# Antibody designs against chaperone NapD

Target, chaperone NapD from Azoarcus sp.: MLEDIEVHVTGVLVQALPDHVQAVCVAVANFPEAEVCAVSETGKLVVVCECASADETLALLDRIRDLAGVANVALVYQHTETGAEMDEEINDEADPPRVH
Starting antibody Fv (H: heavy chain, L: light chain, each numbered sequentially): VH: QVQLQESGPGLVAPSQSLSITCTVSGFPKTFRTVNWVRQPPGKGLEWLGMILSNGMAFYNSALKSRLSISKDNSKSQVFLKMNSLHTDDTARYYCARRSGGNRYYWGQGTTLTVSS VL: DIVLTQSPASLSASVGETVTITCRASGNVYGGLAWYQQKQGKSPQLLVYYADRLEDGVPSRFSGSGSGTQYSLKINSLQPDDFGSYYCQHNLGEPKTFGGGTKLEIK

The two are predicted to dock like this:
Amino acid sequence: MLEDIEVHVTGVLVQALPDHVQAVCVAVANFPEAEVCAVSETGKLVVVCECASADETLALLDRIRDLAGVANVALVYQHTETGAEMDEEINDEADPPRVH
Amino acid sequence: QVQLQESGPGLVAPSQSLSITCTVSGFPKTFRTVNWVRQPPGKGLEWLGMILSNGMAFYNSALKSRLSISKDNSKSQVFLKMNSLHTDDTARYYCARRSGGNRYYWGQGTTLTVSS
Amino acid sequence: DIVLTQSPASLSASVGETVTITCRASGNVYGGLAWYQQKQGKSPQLLVYYADRLEDGVPSRFSGSGSGTQYSLKINSLQPDDFGSYYCQHNLGEPKTFGGGTKLEIK
């Protein structure tokens, strides 16, 4: 299973309209592939998406863009791993960033 | 069905370091965020931190100077490391995996006792 | 960080009664609130997610409600198996904070 599966990790910044912040948060969190990592009072969401393919990644981003109340989705980070590559600690020199 | 199993040393002396392992089993399609939570005897739940599949980790701010979370995907394992243990660190330690709908599923937990 | 204030801290009730447990957040949690049941010696078990959605296999006598900063868990017609501890959790964003818990005991 792991050797045949890619993991596509994509960081996005989602801007929700002010009166849609909660609805957007709930809708994004409903995707099993998406983790809402932070929400600001101005309606910005930091979202990490994990998908098995580039096609699934693009489809998920399109679904997020199509949610009612989403004004913008900006790609911040994109990385693809295979099962074997996931064992190599691809970010050797980076400390984990702090969110908040 | 995906399951989580925590394992650790059980008993550790104060001032030493802890390493607890969370092993994920089953047939996951993709690696998901794993959280660490502890519960001292007779007390409530305390979130310790989490790790994403890409190795980004986030920590409880009160504990972060002593915590490190890392992973080994080849073994489907996540590690919680804590330095400079106190007797107050005595607790049951859980790992939890996120699923859709922001639902979290927990392992059975492993008990750590910090005592001389 | 969001602080969750859960009340009451303990509650005694009889089988067949209806009880309500509340969880107040120090700020908006955007519906990212879950309820867990924990029986003594066991890990927490998910009851409710998104504030008002029941997890599969949870009896319909459990219900969650609320929005903004005010949330509740209601248990209709208590059964013997319902006694234990209950926790709310904020889990949309980090940190994933927990309420202090409510211990539900048989009267």

Every structure and every binding outcome on this page came from a structure prediction model, and none was measured in the lab.

## 1. H:N102->M

Predicted binding change for H:N102->M: none. H:N102 sat in CDR-H3 and only grazed target A29, and H:M102 did the same. Elsewhere, H:G101 lost its backbone H-bond with target A29, while H:R98 gained one to the backbone of target F31 and L:E94 gained a backbone pairing with target C37. A side chain so lightly engaged probably had little to lose or gain. The change was not kept.

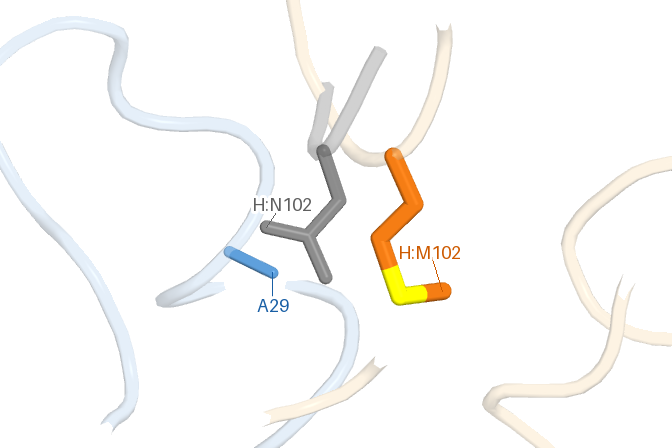
Close-up of H:N102->M with target A29; the old side chain is gray, the new one orange and the target blue. In every panel, a dashed line is a polar contact in that particular model; some don't hold up in repeat predictions, and the text doesn't count them.

## 2. H:P28->I and L:K96->L

As a variant of the parent sequence, this design was a weaker predicted binder of the target, and it was dropped. H:P28, in CDR-H1, had no lasting contact with the target. L:K96, in CDR-L3, formed a salt bridge with target E35. The model could not place the new side chains with confidence, but leucine carries no charge, so the loss of that salt bridge may have contributed.

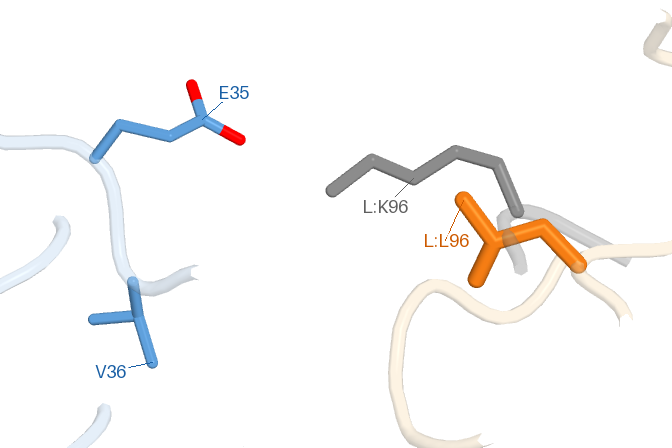
Close-up of L:K96->L, laid onto the earlier design's pose, with target E35 and V36.

## 3. H:G101->L and L:P95->V

The predicted interaction between the target and this design suffered, and the parent sequence stayed as it was. H:G101, in CDR-H3, shared a backbone H-bond with target A29, while L:P95, in CDR-L3, made no steady contact. The new pose was too uncertain to read. One plausible reason is size: leucine brought bulk to a spot where glycine had none.

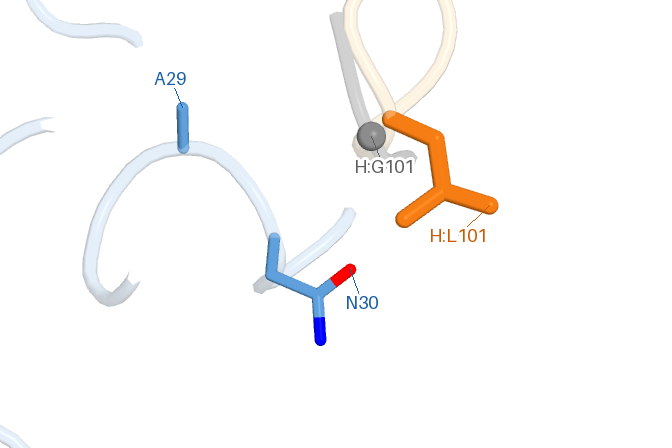
Close-up of H:G101->L, laid onto the earlier design's pose, with target A29 and N30.

## 4. H:N54->H and L:Y30->W

This design was predicted to bind the target far more avidly than the parent sequence, and both changes were carried forward. In CDR-H2, H:N54 had rested on target V9. H:H54 kept that contact and added target E50, with H-bonds from both its backbone and its side chain. In CDR-L1, L:W30 covered the same target residues as L:Y30 had: V21, Q22, C25 and V39. The pose also shifted, L:E94 gained a backbone H-bond with target C37, and H:G101 lost its own with target A29. Tryptophan's larger aromatic surface may have suited that mostly nonpolar patch, but the two changes came together and the gain cannot be divided between them.

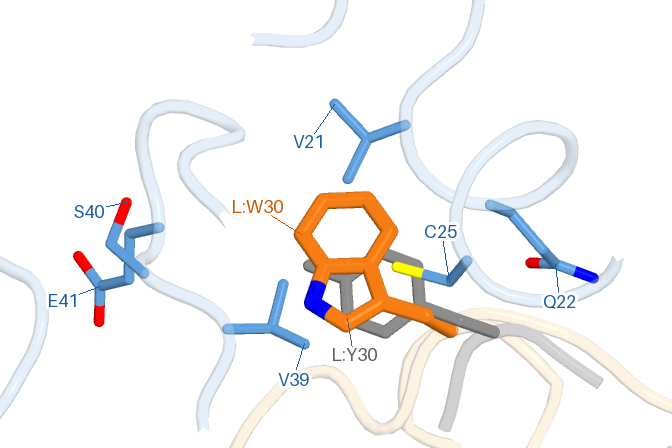
Close-up of L:Y30->W with target V21, Q22, C25, V39, S40 and E41.

## 5. H:F31->Y and H:L52->V

Taken alone, this design was predicted to bind the target far less tightly than the parent sequence, so neither change was kept. H:F31, in CDR-H1, had lain against target E50; H:Y31 instead made an H-bond to the backbone of target A52. H:L52, in CDR-H2, had covered target E35 and V48, and H:V52 held no steady contact. Valine is smaller than leucine, which may be why it no longer filled that space. Contacts from H:N102 to target A29 and from L:Y50 to target N30 were also lost, while H:R98 gained an H-bond to the backbone of target P32.

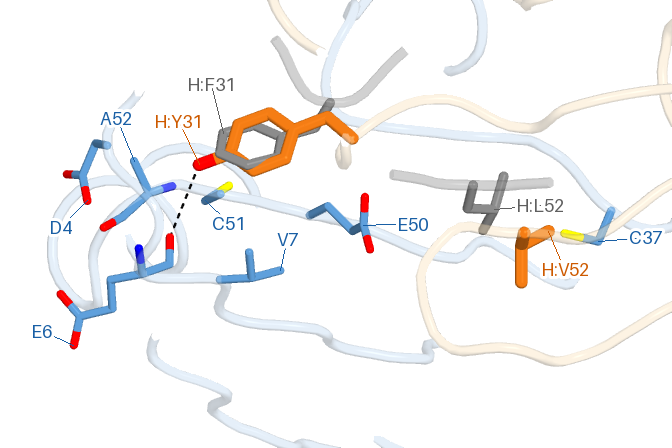
Close-up of H:F31->Y and H:L52->V with target D4, E6, V7, C37, E50, C51 and A52.

## 6. H:S53->R, L:G31->R and L:L92->D

Predicted binding change for this design: a large decrease. The parent sequence did not move. H:S53, in CDR-H2, had an H-bond to target E50. L:G31, in CDR-L1, just brushed target Q22, and L:L92, in CDR-L3, sat against target C25 and V36. None of the replacements was placed reliably. Aspartate's negative charge was probably a poor match for the nonpolar surface that L:L92 had covered, though the three changes were never separated.

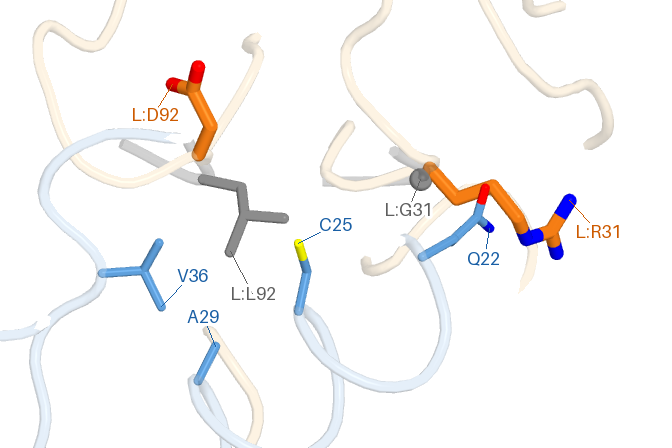
Close-up of L:L92->D and L:G31->R, laid onto the earlier design's pose, with target Q22, C25, A29 and V36.

## 7. H:K29->V, H:H54->I and L:Y50->N

As a variant of the parent sequence, this design was about as effective a binder by prediction, and it was not adopted. In CDR-H1, H:K29 had touched target I5, and H:V29 touched nothing steadily. In CDR-H2, H:I54 gave up both H-bonds to target E50 but kept target V9 and reached target Y77. In CDR-L2, L:N50 kept target V26 and the H-bond to target N30 but lost the H-bond to the backbone of V26. Isoleucine's nonpolar contacts may have made up for the lost polar ones.

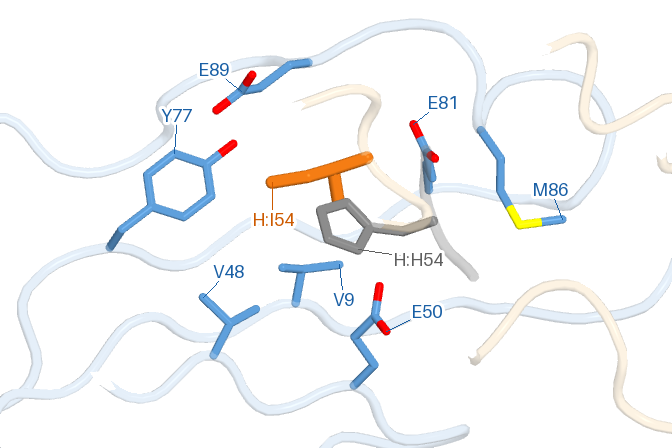
Close-up of H:H54->I with target V9, V48, E50, Y77, E81, M86 and E89.

## 8. H:F31->Y, H:R32->L and L:K96->T

The interaction between the target and this design was predicted to suffer badly, and nothing was carried forward. In CDR-H1, H:F31 had rested on target E50 and H:R32 on target P32. In CDR-L3, L:K96 had held its salt bridge with target E35. The replacements had no dependable pose. Threonine cannot carry lysine's positive charge, so losing the partner of target E35 may be part of the explanation.

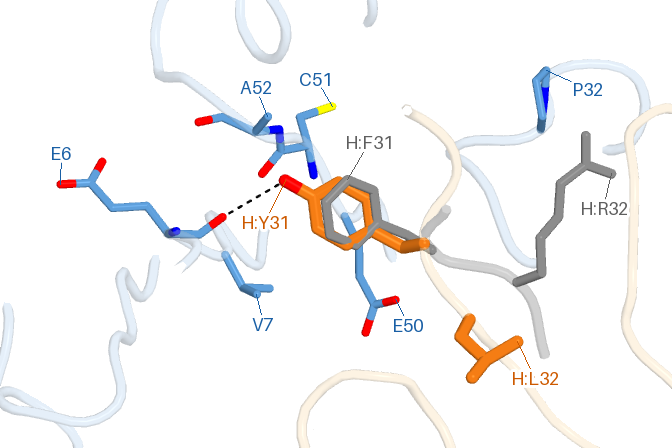
Close-up of H:F31->Y and H:R32->L with target E6, V7, P32, E50, C51 and A52.

## 9. L:E94->L

This design was predicted to bind the target more avidly than the parent sequence, a plain gain, and L:L94 was carried forward. In CDR-L3, L:E94 had met target C37 only through a backbone H-bond. L:L94 kept that bond and also laid its side chain against C37. Swapping a charged side chain for a nonpolar one probably suited this contact better. The change was made alone, so the gain belongs to it.

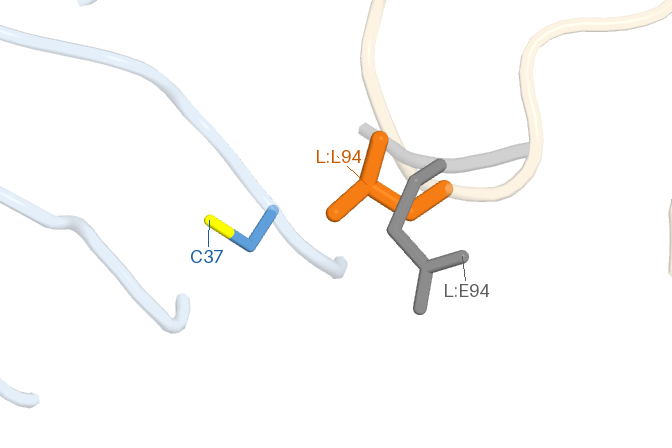
Close-up of L:E94->L, with the old binder laid onto the new pose, and target C37.

## 10. L:R53->V

Taken alone, this design was predicted to bind the target about as tightly as the parent sequence, which stayed unchanged. L:R53, in CDR-L2, had only skimmed target V26, and L:V53 made no steady contact. The position was probably too marginal for its side chain to matter much.

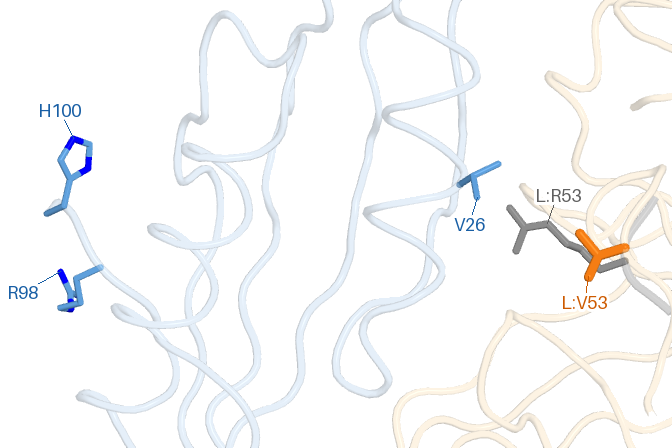
Close-up of L:R53->V with target V26, R98 and H100.

## 11. H:L52->H and L:W30->G

Predicted binding change for this design: a large decrease, and it was set aside. H:L52, in CDR-H2, had covered target V48 and E50. L:W30, in CDR-L1, had covered target V21, Q22, C25 and V39. The new pose was not trustworthy, but glycine has no side chain with which to replace tryptophan's broad contact, a likely part of the loss. The share owed to H:H52 is unknown.

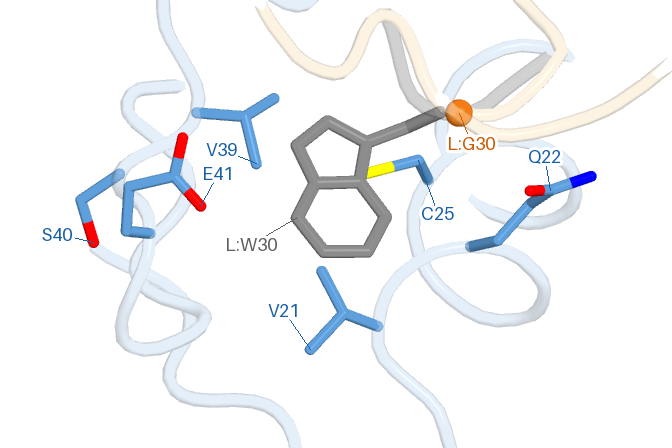
Close-up of L:W30->G, laid onto the earlier design's pose, with target V21, Q22, C25, V39, S40 and E41.

## 12. H:P28->M and H:Y104->K

As a variant of the parent sequence, this design was a weaker predicted binder, and it was not kept. H:P28, in CDR-H1, had no steady contact, and H:M28 merely brushed target D92. H:Y104, in CDR-H3, had lightly touched target E35, and H:K104 did not. The pose shifted, but these small differences do not really explain the drop.

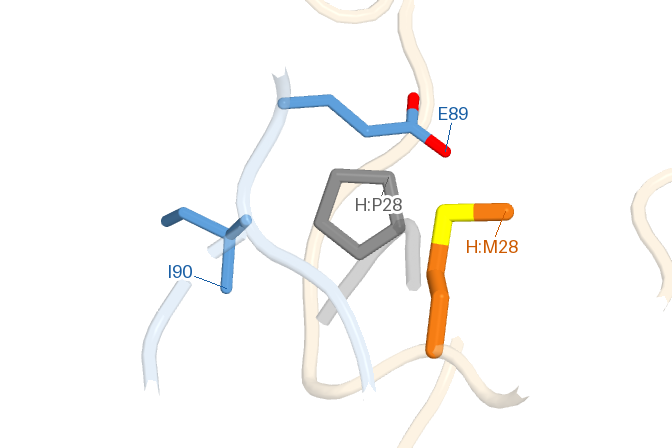
Close-up of H:P28->M with target E89 and I90.

## 13. H:K29->L and H:G100->E

The interaction between the target and this design was predicted to be essentially unaffected, and the parent sequence was retained. Neither H:K29, in CDR-H1, nor H:G100, in CDR-H3, had a steady contact. H:L29 made none either, and H:E100 only skimmed target N30. With so little contact on either side of the change, a flat result was unsurprising.

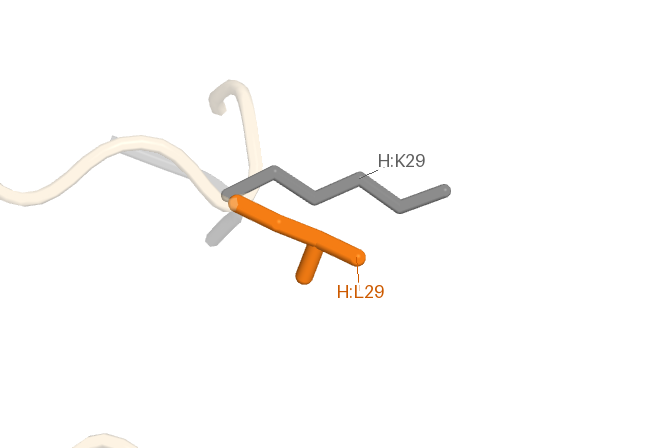
Close-up of H:K29->L, with the old binder laid onto the new pose; no target residue is close enough to be drawn.

## 14. H:Y104->F, L:Y49->F and L:L94->D

This design was predicted to bind the target far less avidly than the parent sequence, and it was rejected. H:F104 lost a faint touch on target E35, and L:Y49, in the framework, had no steady contact before or after. In CDR-L3, L:D94 kept the backbone H-bond with target C37 but lost the side-chain contact and brought a negative charge close to target E35. Repulsion between like charges may have hurt. New H-bonds from H:H54 to target E50 and from H:G101 to target A29 did not rescue the design.

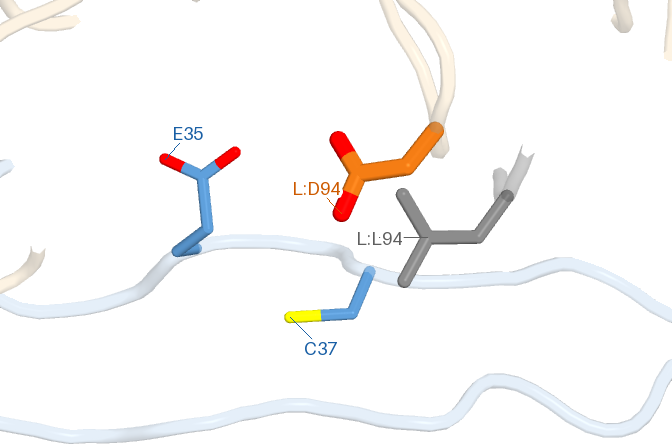
Close-up of L:L94->D with target E35 and C37.

## 15. H:R98->Y

Taken alone, this design was predicted to bind the target far less tightly than the parent sequence, so H:R98 stayed. In CDR-H3, H:Y98 kept the H-bonds to the backbone of target A29 and A34 and still lay against target E35. What it lost was the salt bridge with E35, since tyrosine lacks arginine's positive charge, and that is the likeliest reason for the drop. H:M50 also lost target E35, and L:L92 lost target C25.

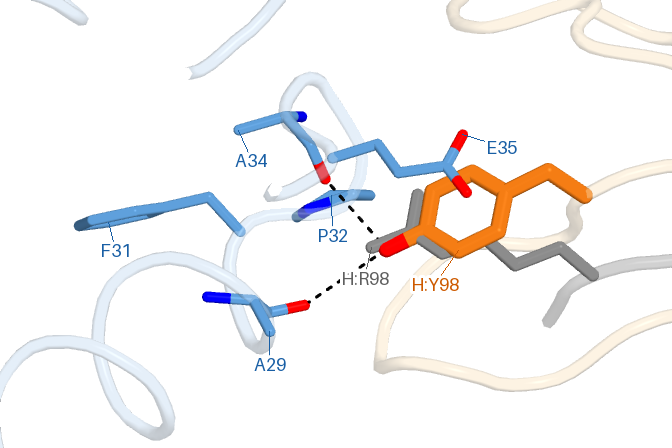
Close-up of H:R98->Y with target A29, F31, P32, A34 and E35.

## 16. H:M56->L, H:G100->E and L:G93->A

Predicted binding change for this design: an increase, and all three changes were carried forward. In CDR-H2, H:M56 had touched target Y77; H:L56 instead covered target V9 and E50 and added a backbone H-bond to E50. In CDR-H3, H:E100 barely reached target N30. In CDR-L3, L:A93 lost the backbone H-bond that L:G93 had shared with target V36, keeping only light contacts with V36, C37 and A38. The new contacts at H:L56 may account for much of the gain, but the changes were not separated.

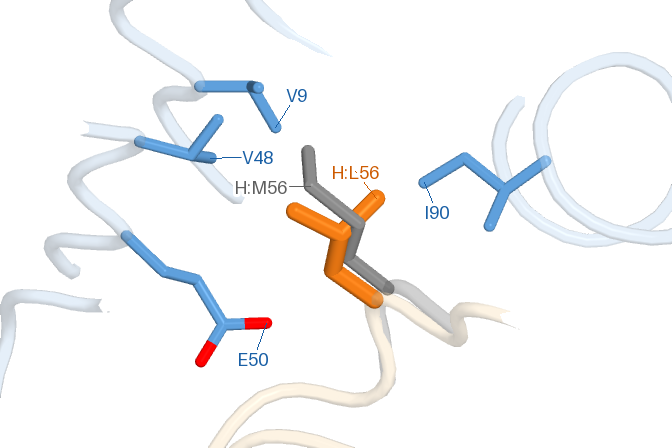
Close-up of H:M56->L, with the old binder laid onto the new pose, and target V9, V48, E50 and I90.

## 17. H:N102->A, H:Y104->E and L:N91->F

As a variant of the parent sequence, this design was a far weaker predicted binder, and none of it was kept. In CDR-H3, H:A102 lost light contacts with target A29 and N30, and H:E104 lost the one with target E35. In CDR-L3, L:F91 just met target V36. The pose shifted, and in CDR-H1 H:T30 and H:F31 came away from target P32. Losing that nonpolar contact may have outweighed new H-bonds from H:S53 and H:H54 to target E50.

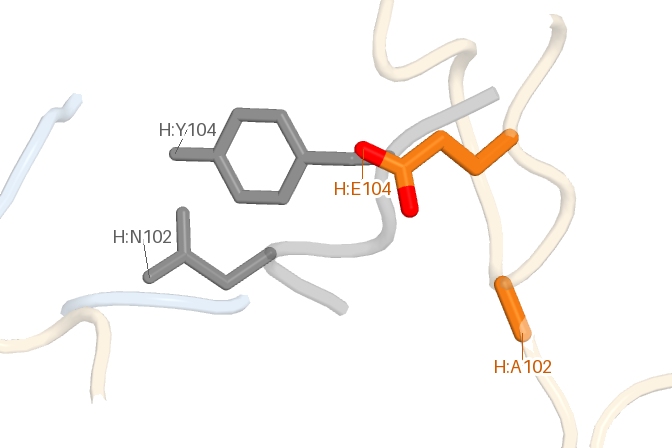
Close-up of H:N102->A and H:Y104->E, with the old binder laid onto the new pose; no target residue is close enough to be drawn.

## Final sequence

The best design was the one from section 16, predicted to bind far better than the start. It carried H:N54->H, H:M56->L, H:G100->E, L:Y30->W, L:G93->A and L:E94->L.

Final antibody Fv: VH: QVQLQESGPGLVAPSQSLSITCTVSGFPKTFRTVNWVRQPPGKGLEWLGMILSHGLAFYNSALKSRLSISKDNSKSQVFLKMNSLHTDDTARYYCARRSEGNRYYWGQGTTLTVSS VL: DIVLTQSPASLSASVGETVTITCRASGNVWGGLAWYQQKQGKSPQLLVYYADRLEDGVPSRFSGSGSGTQYSLKINSLQPDDFGSYYCQHNLALPKTFGGGTKLEIK

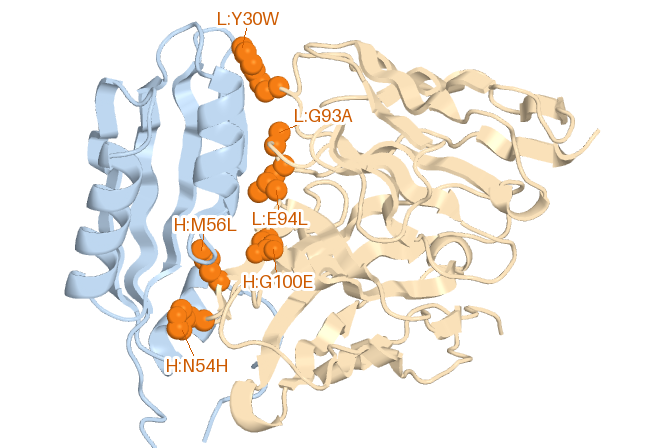
The whole final complex, with the target pale blue, the binder pale orange and the side chains that differ from the start as orange spheres.

## What this target wants from a binder

The predictions favored positive charge facing target E35. H:R98 had the clearest support, because its replacement was made alone. L:K96 appeared to need its charge too: both neutral replacements did worse, though always alongside other changes.

They favored nonpolar side chains on the light-chain side. Leucine at L:94 helped on its own beside target C37, whereas aspartate there came with a large loss in mixed company. A broad aromatic at L:30 and leucine at L:92 fitted the patch around target V21, C25, V36 and V39, though no change at either position was isolated.

On the heavy chain, CDR-H2 met target V9, V48 and E50. Leucine looked best at H:52 and H:56. Histidine at H:54 arrived with a large gain, yet isoleucine was tolerated there in a mixed design. H:F31 was worth keeping, since both designs with tyrosine there fell far behind, again with other changes present.

The predictions advised against negative charge near target E35 and against bulk at H:G101. They also urged caution at H:P28 and H:Y104, where every design with a change lost ground for reasons the contacts left unclear. L:R53 tolerated valine, and H:N102 tolerated methionine, so such lightly engaged positions offered little to gain.